Designing a nanobody against PaaI

A helical tryptophan, with a phenylalanine one turn away, is the landmark of this site on the aromatic compound degradation protein PaaI from Actinomycetota. All structures, gains, losses and ties here are computed, not measured.

Target sequence: MDSTEQMYAAMPFTQVLGATAVRADRDEVRLRLEWTPERCTSGGLLHGGATLALADAAGGWAGFLNLPEGSSGTATTSSSTHFLRPVTGGAVEASARVLHAGRTAIVVVVDVTDDRGRLTARVTQSQAVL

Starting nanobody: EVQLVESGGGLVQPGGSLTLSCAASGFTRPIHIMAWYRQAPGKKRELVAGIFRTGSAGYMDSVKGRFTISRDNAKNSVYLQMNSLRAEDTAVYYCAASTRWFGLEEPHFKYWGQGTLVTVSS

A model of the two together, with the target as the first chain:
Amino acid sequence: MDSTEQMYAAMPFTQVLGATAVRADRDEVRLRLEWTPERCTSGGLLHGGATLALADAAGGWAGFLNLPEGSSGTATTSSSTHFLRPVTGGAVEASARVLHAGRTAIVVVVDVTDDRGRLTARVTQSQAVL
Amino acid sequence: EVQLVESGGGLVQPGGSLTLSCAASGFTRPIHIMAWYRQAPGKKRELVAGIFRTGSAGYMDSVKGRFTISRDNAKNSVYLQMNSLRAEDTAVYYCAASTRWFGLEEPHFKYWGQGTLVTVSS
């Protein structure tokens, strides 16, 4: 079973969103989302909500892969986003990495880049360890 | 004491069907993921199917369309309906469980049953 199929089974919303998995290990979770007219604002820009949904899935998966032994999962306690560049075509990739993994809290950073490698958004999330 | 007990294994002819069951007991936290693995002689143990507490499920390619995983959260039980069985399905089938919310990779499963043998032969 490939990584995209595993993601869809674990997080069915990622299938509704249309995301695909590029890689997922303890060091990085990288997800991809194509620009399509259905995912855009009326101005043809990739919707900020679609970018956030992609980043949230990537960040959640990265947190799960870095859970301390004996824990069940995580719950996001805060999320902060800077949108830095519009996306008008092609695709974006969300790259999630754990900045801090403690017994009670995990902090992840998710960088969203376009097909030219330019940063389009940065998301920082705090997650409680459950 | 945490315990996973498989049942339903046996000898069956090619094209036949079997239902495997696994009952979990002794857990003090919810079981979020239950799975079936199998190991044929001389081969690595491999994931057959996994199911989340929500009912969402995933399958290995070679069993898609033939096998169905299901669970009963009230009984802490997981089932594998195996149809159109083939000789290559012959293996020891293991039940596995995790209290983590995510992950179908083998190291995520801390609890394992003893296995039940399925033999598909004429």
């Amino acid at each position: 079973m490939d990584s995209t199929e595993q993601m869809y089974a674990a997080m069915p919303f990622t299938q509704v969103l249309g995301a695909t998995a590029v890689r997922a290990d303890r060091d990085e979770v990288r997800l991809r989302l194509e620009w399509t007219p259905e995912r855009c604002t009326s101005g043809g820009l990739l919707h900020g909500g679609a970018t956030l949904a992609l980043a949230d899935a990537a960040g959640g998966w990265a947190g799960f892969l870095n859970l301390p032994e004996g824990s069940s999962g995580t719950a996001t306690t805060s999320s902060s986003t800077h949108f830095l560049r519009p996306v008008t075509g092609g695709a974006v990739e969300a790259s999630a990495r754990v900045l801090h993994a403690g017994r009670t809290a995990i902090v992840v950073v998710v960088d969203v880049t376009d097909d030219r490698g330019r940063l389009t958004a940065r998301v920082t999330q705090s997650q409680a360890v459950l | 004491e945490v315990q996973l007990v498989e049942s339903g294994g046996g000898l069956v002819q090619p094209g036949g069907s079997l239902t495997l069951s696994c009952a979990a007991s002794g857990f003090t936290r919810p079981i979020h993921i239950m799975a079936w693995y199998r190991q044929a002689p001389g081969k690595k143990r491999e994931l057959v199917a996994g199911i989340f507490r929500t009912g969402s499920a995933g399958y290995m390619d070679s069993v898609k369309g033939r096998f169905t995983i299901s669970r009963d959260n009230a009984k802490n039980s997981v089932y594998l309906q195996m149809n159109s069985l083939r000789a290559e399905d012959t293996a020891v089938y293991y039940c596995a469980a995790s209290t983590r919310w995510f992950g179908l990779e083998e190291p995520h499963f801390k609890y394992w049953g003893q296995g039940t043998l399925v033999t598909v032969s004429s």

Numbering is sequential along each chain and follows no antibody scheme. Initially, the binder's CDR3 sets F102 against target A10, M11, W61 and F64, and W101 against target F64, S72, G73 and L130. CDR2 covers target A9 and A10, while CDR1 reaches target G70 and S72. Each design is made from, and compared with, the best design so far.

1. What happens with F52N/F102W, a small amide in CDR2 and a larger ring in CDR3? Prediction: The design scores far below the start. Both phenylalanines rest on nonpolar target surface, F52 on A9 and A10. The variant cannot be placed reliably, and neither replacement can be blamed alone.

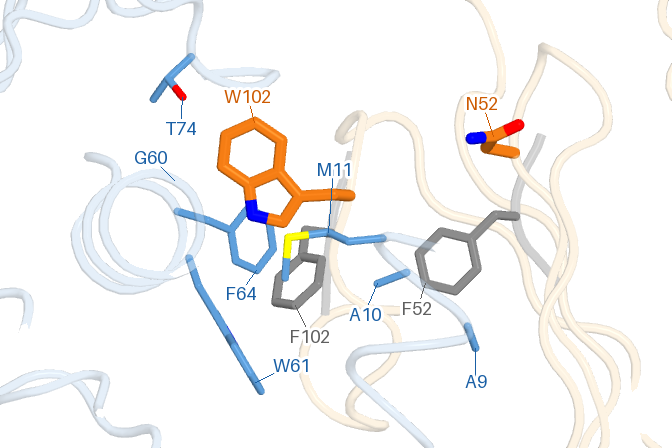
F52N/F102W near target A9, A10, W61 and F64, with old side chains gray, new ones orange and target residues blue. Dashes in these pictures mark polar contacts in a single prediction; only those that persist from model to model count as bonds in the text.

2. How does S56N/G103L, enlarging one residue each in CDR2 and CDR3, fare? Prediction: It is expected to be a weaker binder. Binder S56 hydrogen-bonds to the backbone of target A9, while G103 has no lasting contact. The new binding geometry is uncertain, and either replacement could be responsible.

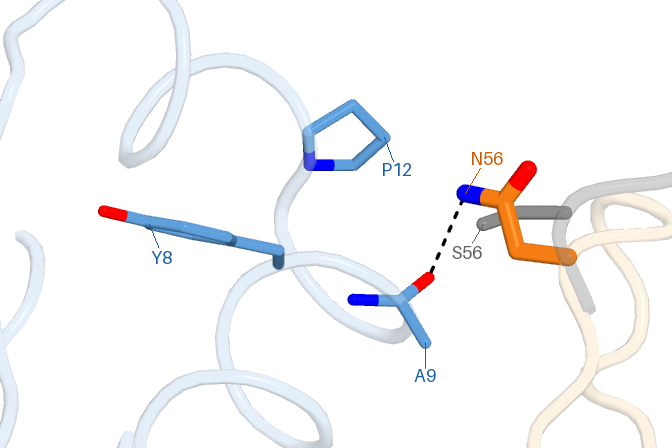
S56N beside target Y8, A9 and P12.

3. What about S56F alone? Prediction: It is expected to reduce affinity. A phenyl ring cannot supply serine's hydrogen bond to target A9 and may crowd the helix, though there is no dependable model of the complex to confirm this.

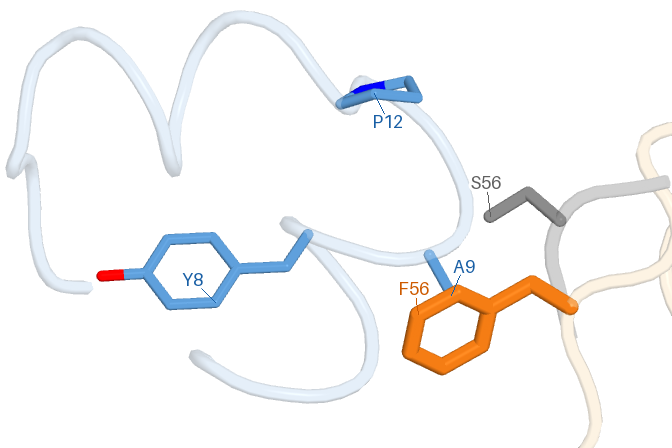
S56F beside target Y8, A9 and P12.

4. What does G58Y in CDR2 do? Prediction: It is expected to enhance affinity, and this becomes the best design so far. Glycine only grazes target M1 and A9, whereas tyrosine lies against target E5 and Q6. The added surface plausibly outweighs a lost hydrogen bond from binder R100 to the backbone of target L67.

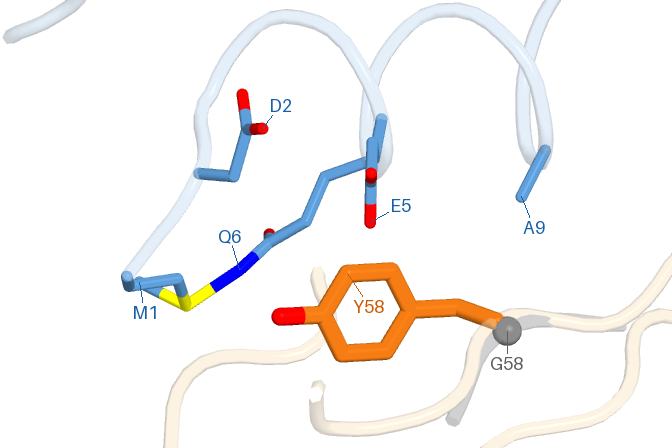
G58Y among target M1, D2, E5, Q6 and A9.

5. Does shortening a CDR3 acid with E105D matter? Prediction: The design scores about level and is not kept. Glutamate leans on target M1, while aspartate just brushes M1 and Q6, suggesting that this contact contributes little.

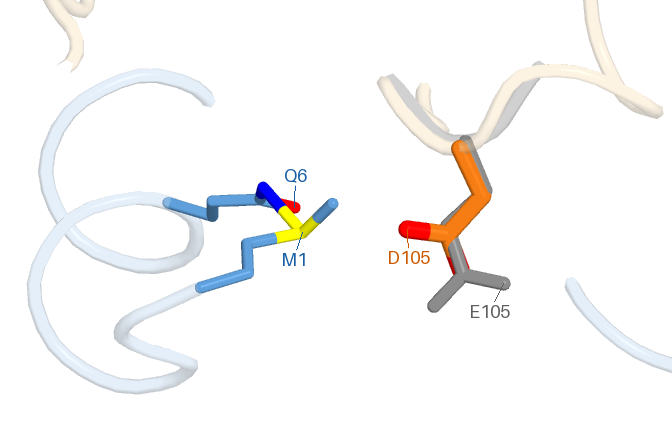
E105D near target M1 and Q6.

6. What if Y58F removes the tyrosine's hydroxyl? Prediction: It scores below the best design so far. The ring trades target E5 and Q6 for M1 and A9. The hydroxyl probably helps it settle against the polar part of the helix, and Y58 stays.

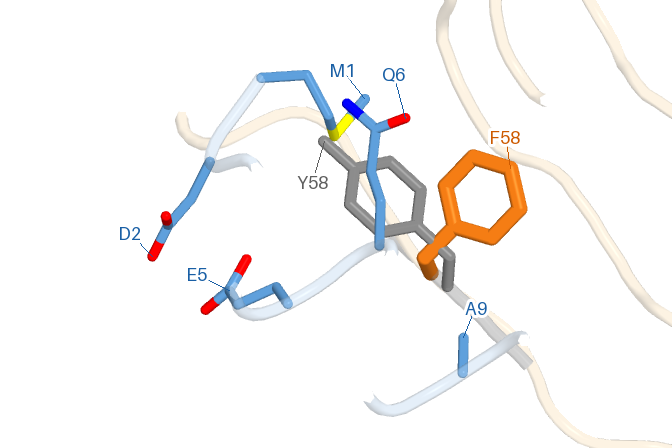
Y58F among target M1, E5, Q6 and A9.

7. How does an aliphatic side chain compare in F52L? Prediction: The replacement is predicted to be severely damaging. Leucine remains hydrophobic, yet the binder finds no clear placement. The small methyl groups of target A9 and A10 may need a broad, flat ring to cover them.

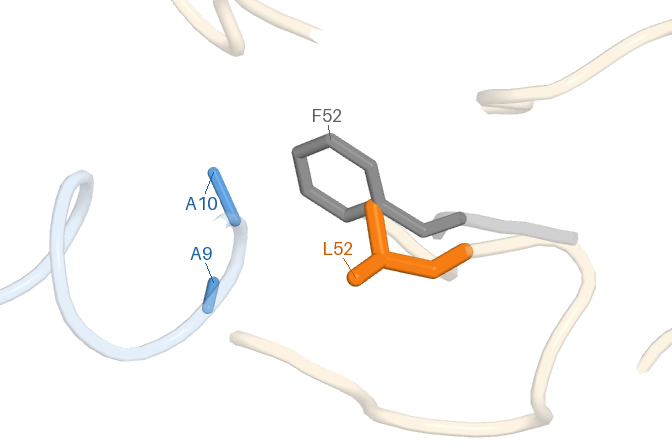
F52L opposite target A9 and A10.

8. And F52I, which branches nearer the backbone? Prediction: This is expected to be a much weaker binder. Again, no trustworthy arrangement replaces the ring's contact with target A9 and A10, so hydrophobicity alone appears insufficient.

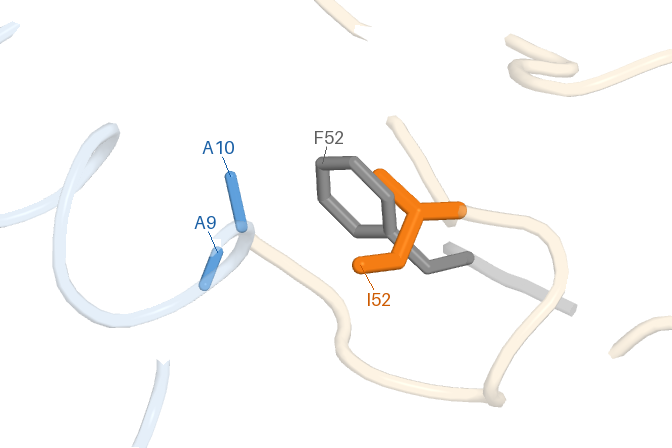
F52I opposite target A9 and A10.

9. What follows from F102V in CDR3? Prediction: It is expected to reduce affinity sharply. Phenylalanine spans target A10, W61 and F64. Valine is probably too short to bridge them and offers no aromatic face, although its own contacts are unresolved.

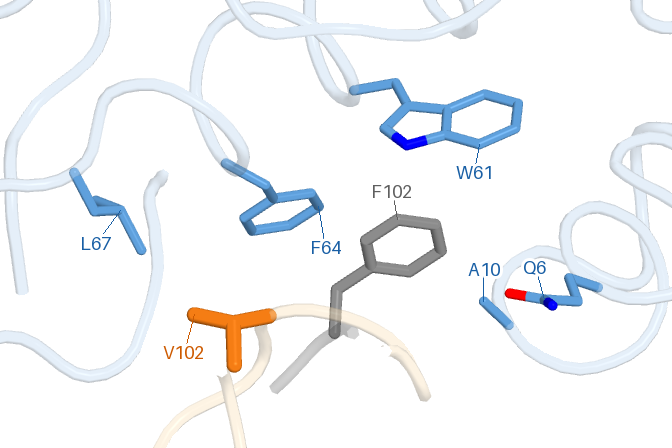
F102V, laid onto the earlier design's pose, near target A10, W61 and F64.

10. What comes of exchanging positive residues with R29K in CDR1? Prediction: It is predicted to be tolerated, without gain, and R29 stays. Lysine keeps the hydrogen bond to the backbone of target G70 but drops the one to S72, which therefore seems dispensable.

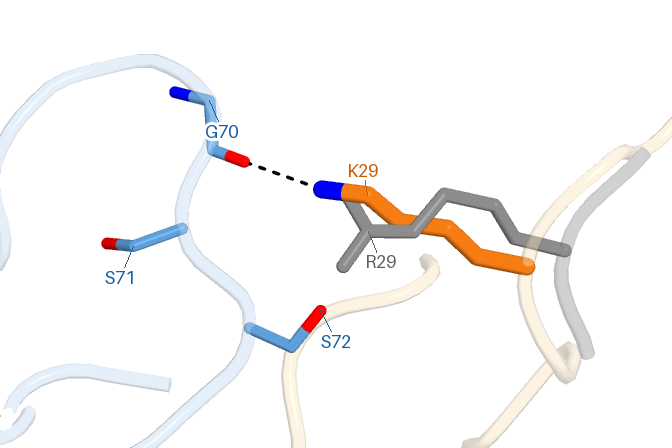
R29K beside target G70, S71 and S72.

11. What does adding a hydroxyl through F52Y bring? Prediction: It is predicted to be advantageous and is carried forward. The ring still covers target A9 and A10, and binder Y58 gains a hydrogen bond to the backbone of target D2. Meanwhile, binder R100 loses one to the backbone of target S71, and binder K110 loses its salt bridge with target E69. The benefit may be indirect, through a better seating of CDR2.

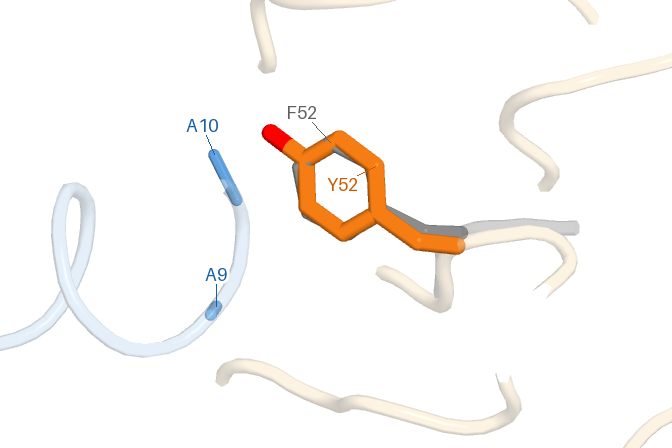
F52Y opposite target A9 and A10.

12. Where does W101M/P107E, both in CDR3, land? Prediction: It scores above the best design so far, and both replacements are kept. Methionine preserves the backbone-to-backbone hydrogen bond with target S72 and the packing against S72 and G73, while touching F64 in place of L130. Binder position 107 has no regular target partner before or after, and binder T99 and R100 lose hydrogen bonds to target S72 and P68, respectively. A flexible side chain may fit better here, but neither replacement can be credited separately.

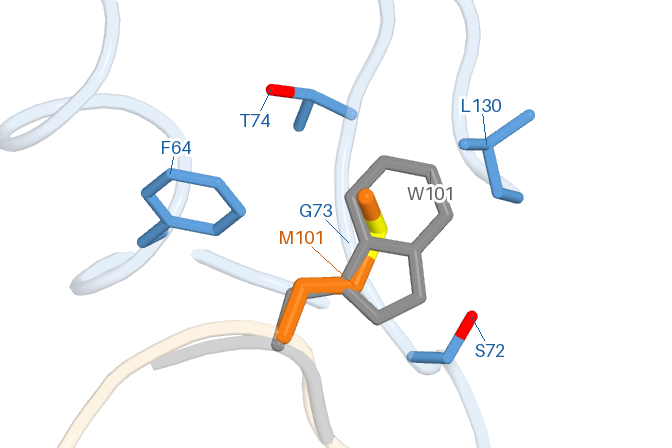
W101M among target F64, S72, G73 and L130.

13. Does H32Y in CDR1 change anything? Prediction: Affinity is expected to stay much the same, and H32 remains. Neither residue consistently reaches the target. Binder M101 picks up contact with target L130, to no evident benefit.

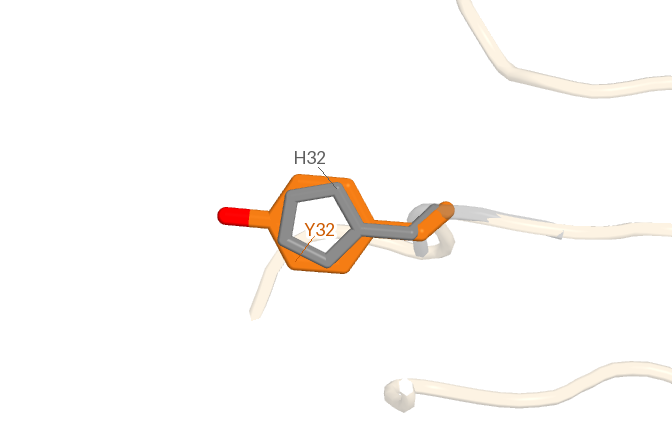
H32Y, with no target residue close enough to be drawn.

14. What if S56G removes a CDR2 side chain altogether? Prediction: The design is expected to be a stronger binder and becomes the best design so far. Serine both touches target A9 and hydrogen-bonds to its backbone, while glycine hardly meets it, so the contacts do not explain the gain. Extra room or backbone freedom might, which would also fit the poorer designs carrying asparagine or phenylalanine.

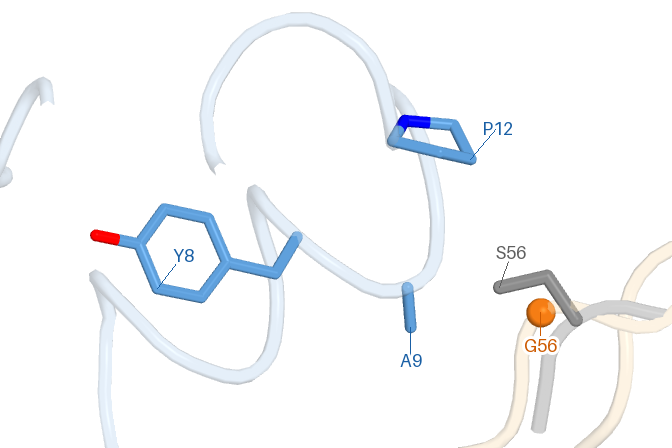
S56G beside target Y8, A9 and P12.

15. How does Y52R/E105I, adding a charge in CDR2 and removing one in CDR3, turn out? Prediction: The pair is predicted to be highly damaging. Binder Y52 covers target A9 and A10, whereas E105 only skims target M1, and the variant's placement is unclear. A charge facing two alanines is the likelier cause, though it is not isolated here.

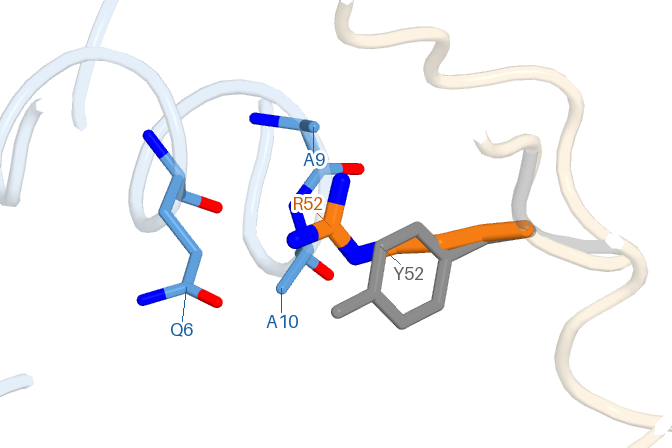
Y52R, laid onto the earlier design's pose, near target Q6, A9 and A10.

16. What does G103L in CDR3 do by itself? Prediction: It scores on a par with the best design so far and is not adopted. Glycine scarcely reaches target Q6, while leucine rests on target L65. Binder R100 gains contact with target L67, and the binder's F102 backbone hydrogen-bonds to target Q6. However, binder D61 comes near target E5, and repulsion between these acids may offset the additions.

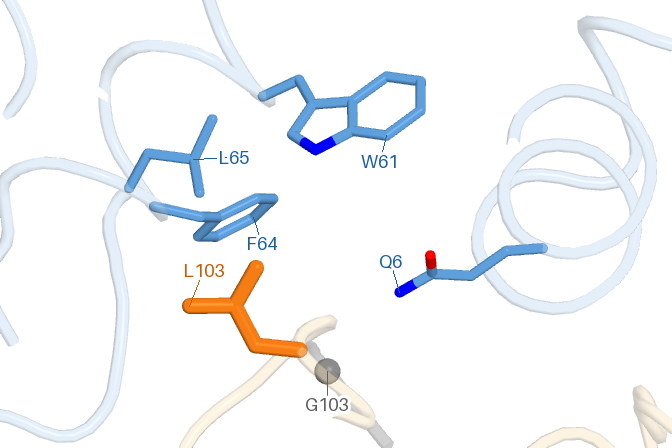
G103L near target Q6, W61, F64 and L65.

17. What results from G56Y/F102M, adding a ring in CDR2 and removing one in CDR3? Prediction: It scores far below the best design so far. Binder G56 sits lightly by target A9, and F102 bridges target A10, W61 and F64. The new contacts cannot be assigned with confidence, so crowding at 56, the missing ring at 102, or both may be responsible.

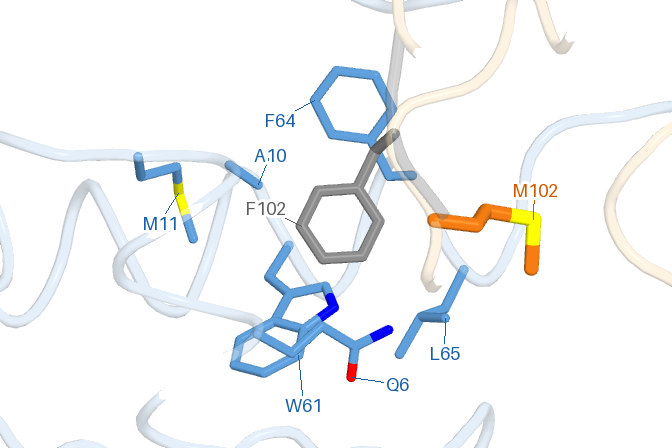
F102M near target A10, M11, W61 and F64.

The best design overall carries F52Y/S56G/G58Y/W101M/P107E. It scores far above the start, and its interface is modelled with confidence.

Final nanobody: EVQLVESGGGLVQPGGSLTLSCAASGFTRPIHIMAWYRQAPGKKRELVAGIYRTGGAYYMDSVKGRFTISRDNAKNSVYLQMNSLRAEDTAVYYCAASTRMFGLEEEHFKYWGQGTLVTVSS

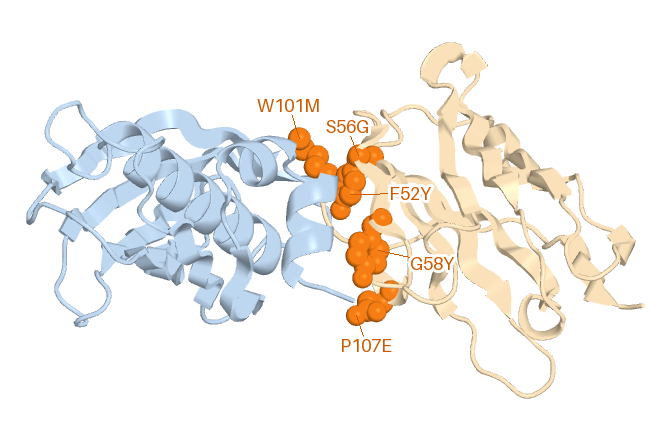
The whole final complex, with the target pale blue, the binder pale orange and side chains that differ from the start as orange spheres.

What, then, does this target want? The predictions favor three aromatic residues on the binder: tyrosine at 52 over target A9 and A10, phenylalanine at 102 against target A10, W61 and F64, and tyrosine at 58 along target M1, E5 and Q6, with a hydrogen bond to the D2 backbone. Glycine is the preferred residue of those tried at 56.

Binder position 101 pairs its backbone with target S72 and lays a nonpolar side chain against target F64, G73 and L130, with methionine favored in the company of E107. Binder L47 and L104 against target M1, and a salt bridge from binder K64 to target E5, complete the modelled interface, though their importance is untested.

The predictions argue against giving up the ring at 52 or 102, removing the hydroxyl at 58, or adding bulk at 56, and they show little to gain from the replacements tried at 29, 32, 103 and 105.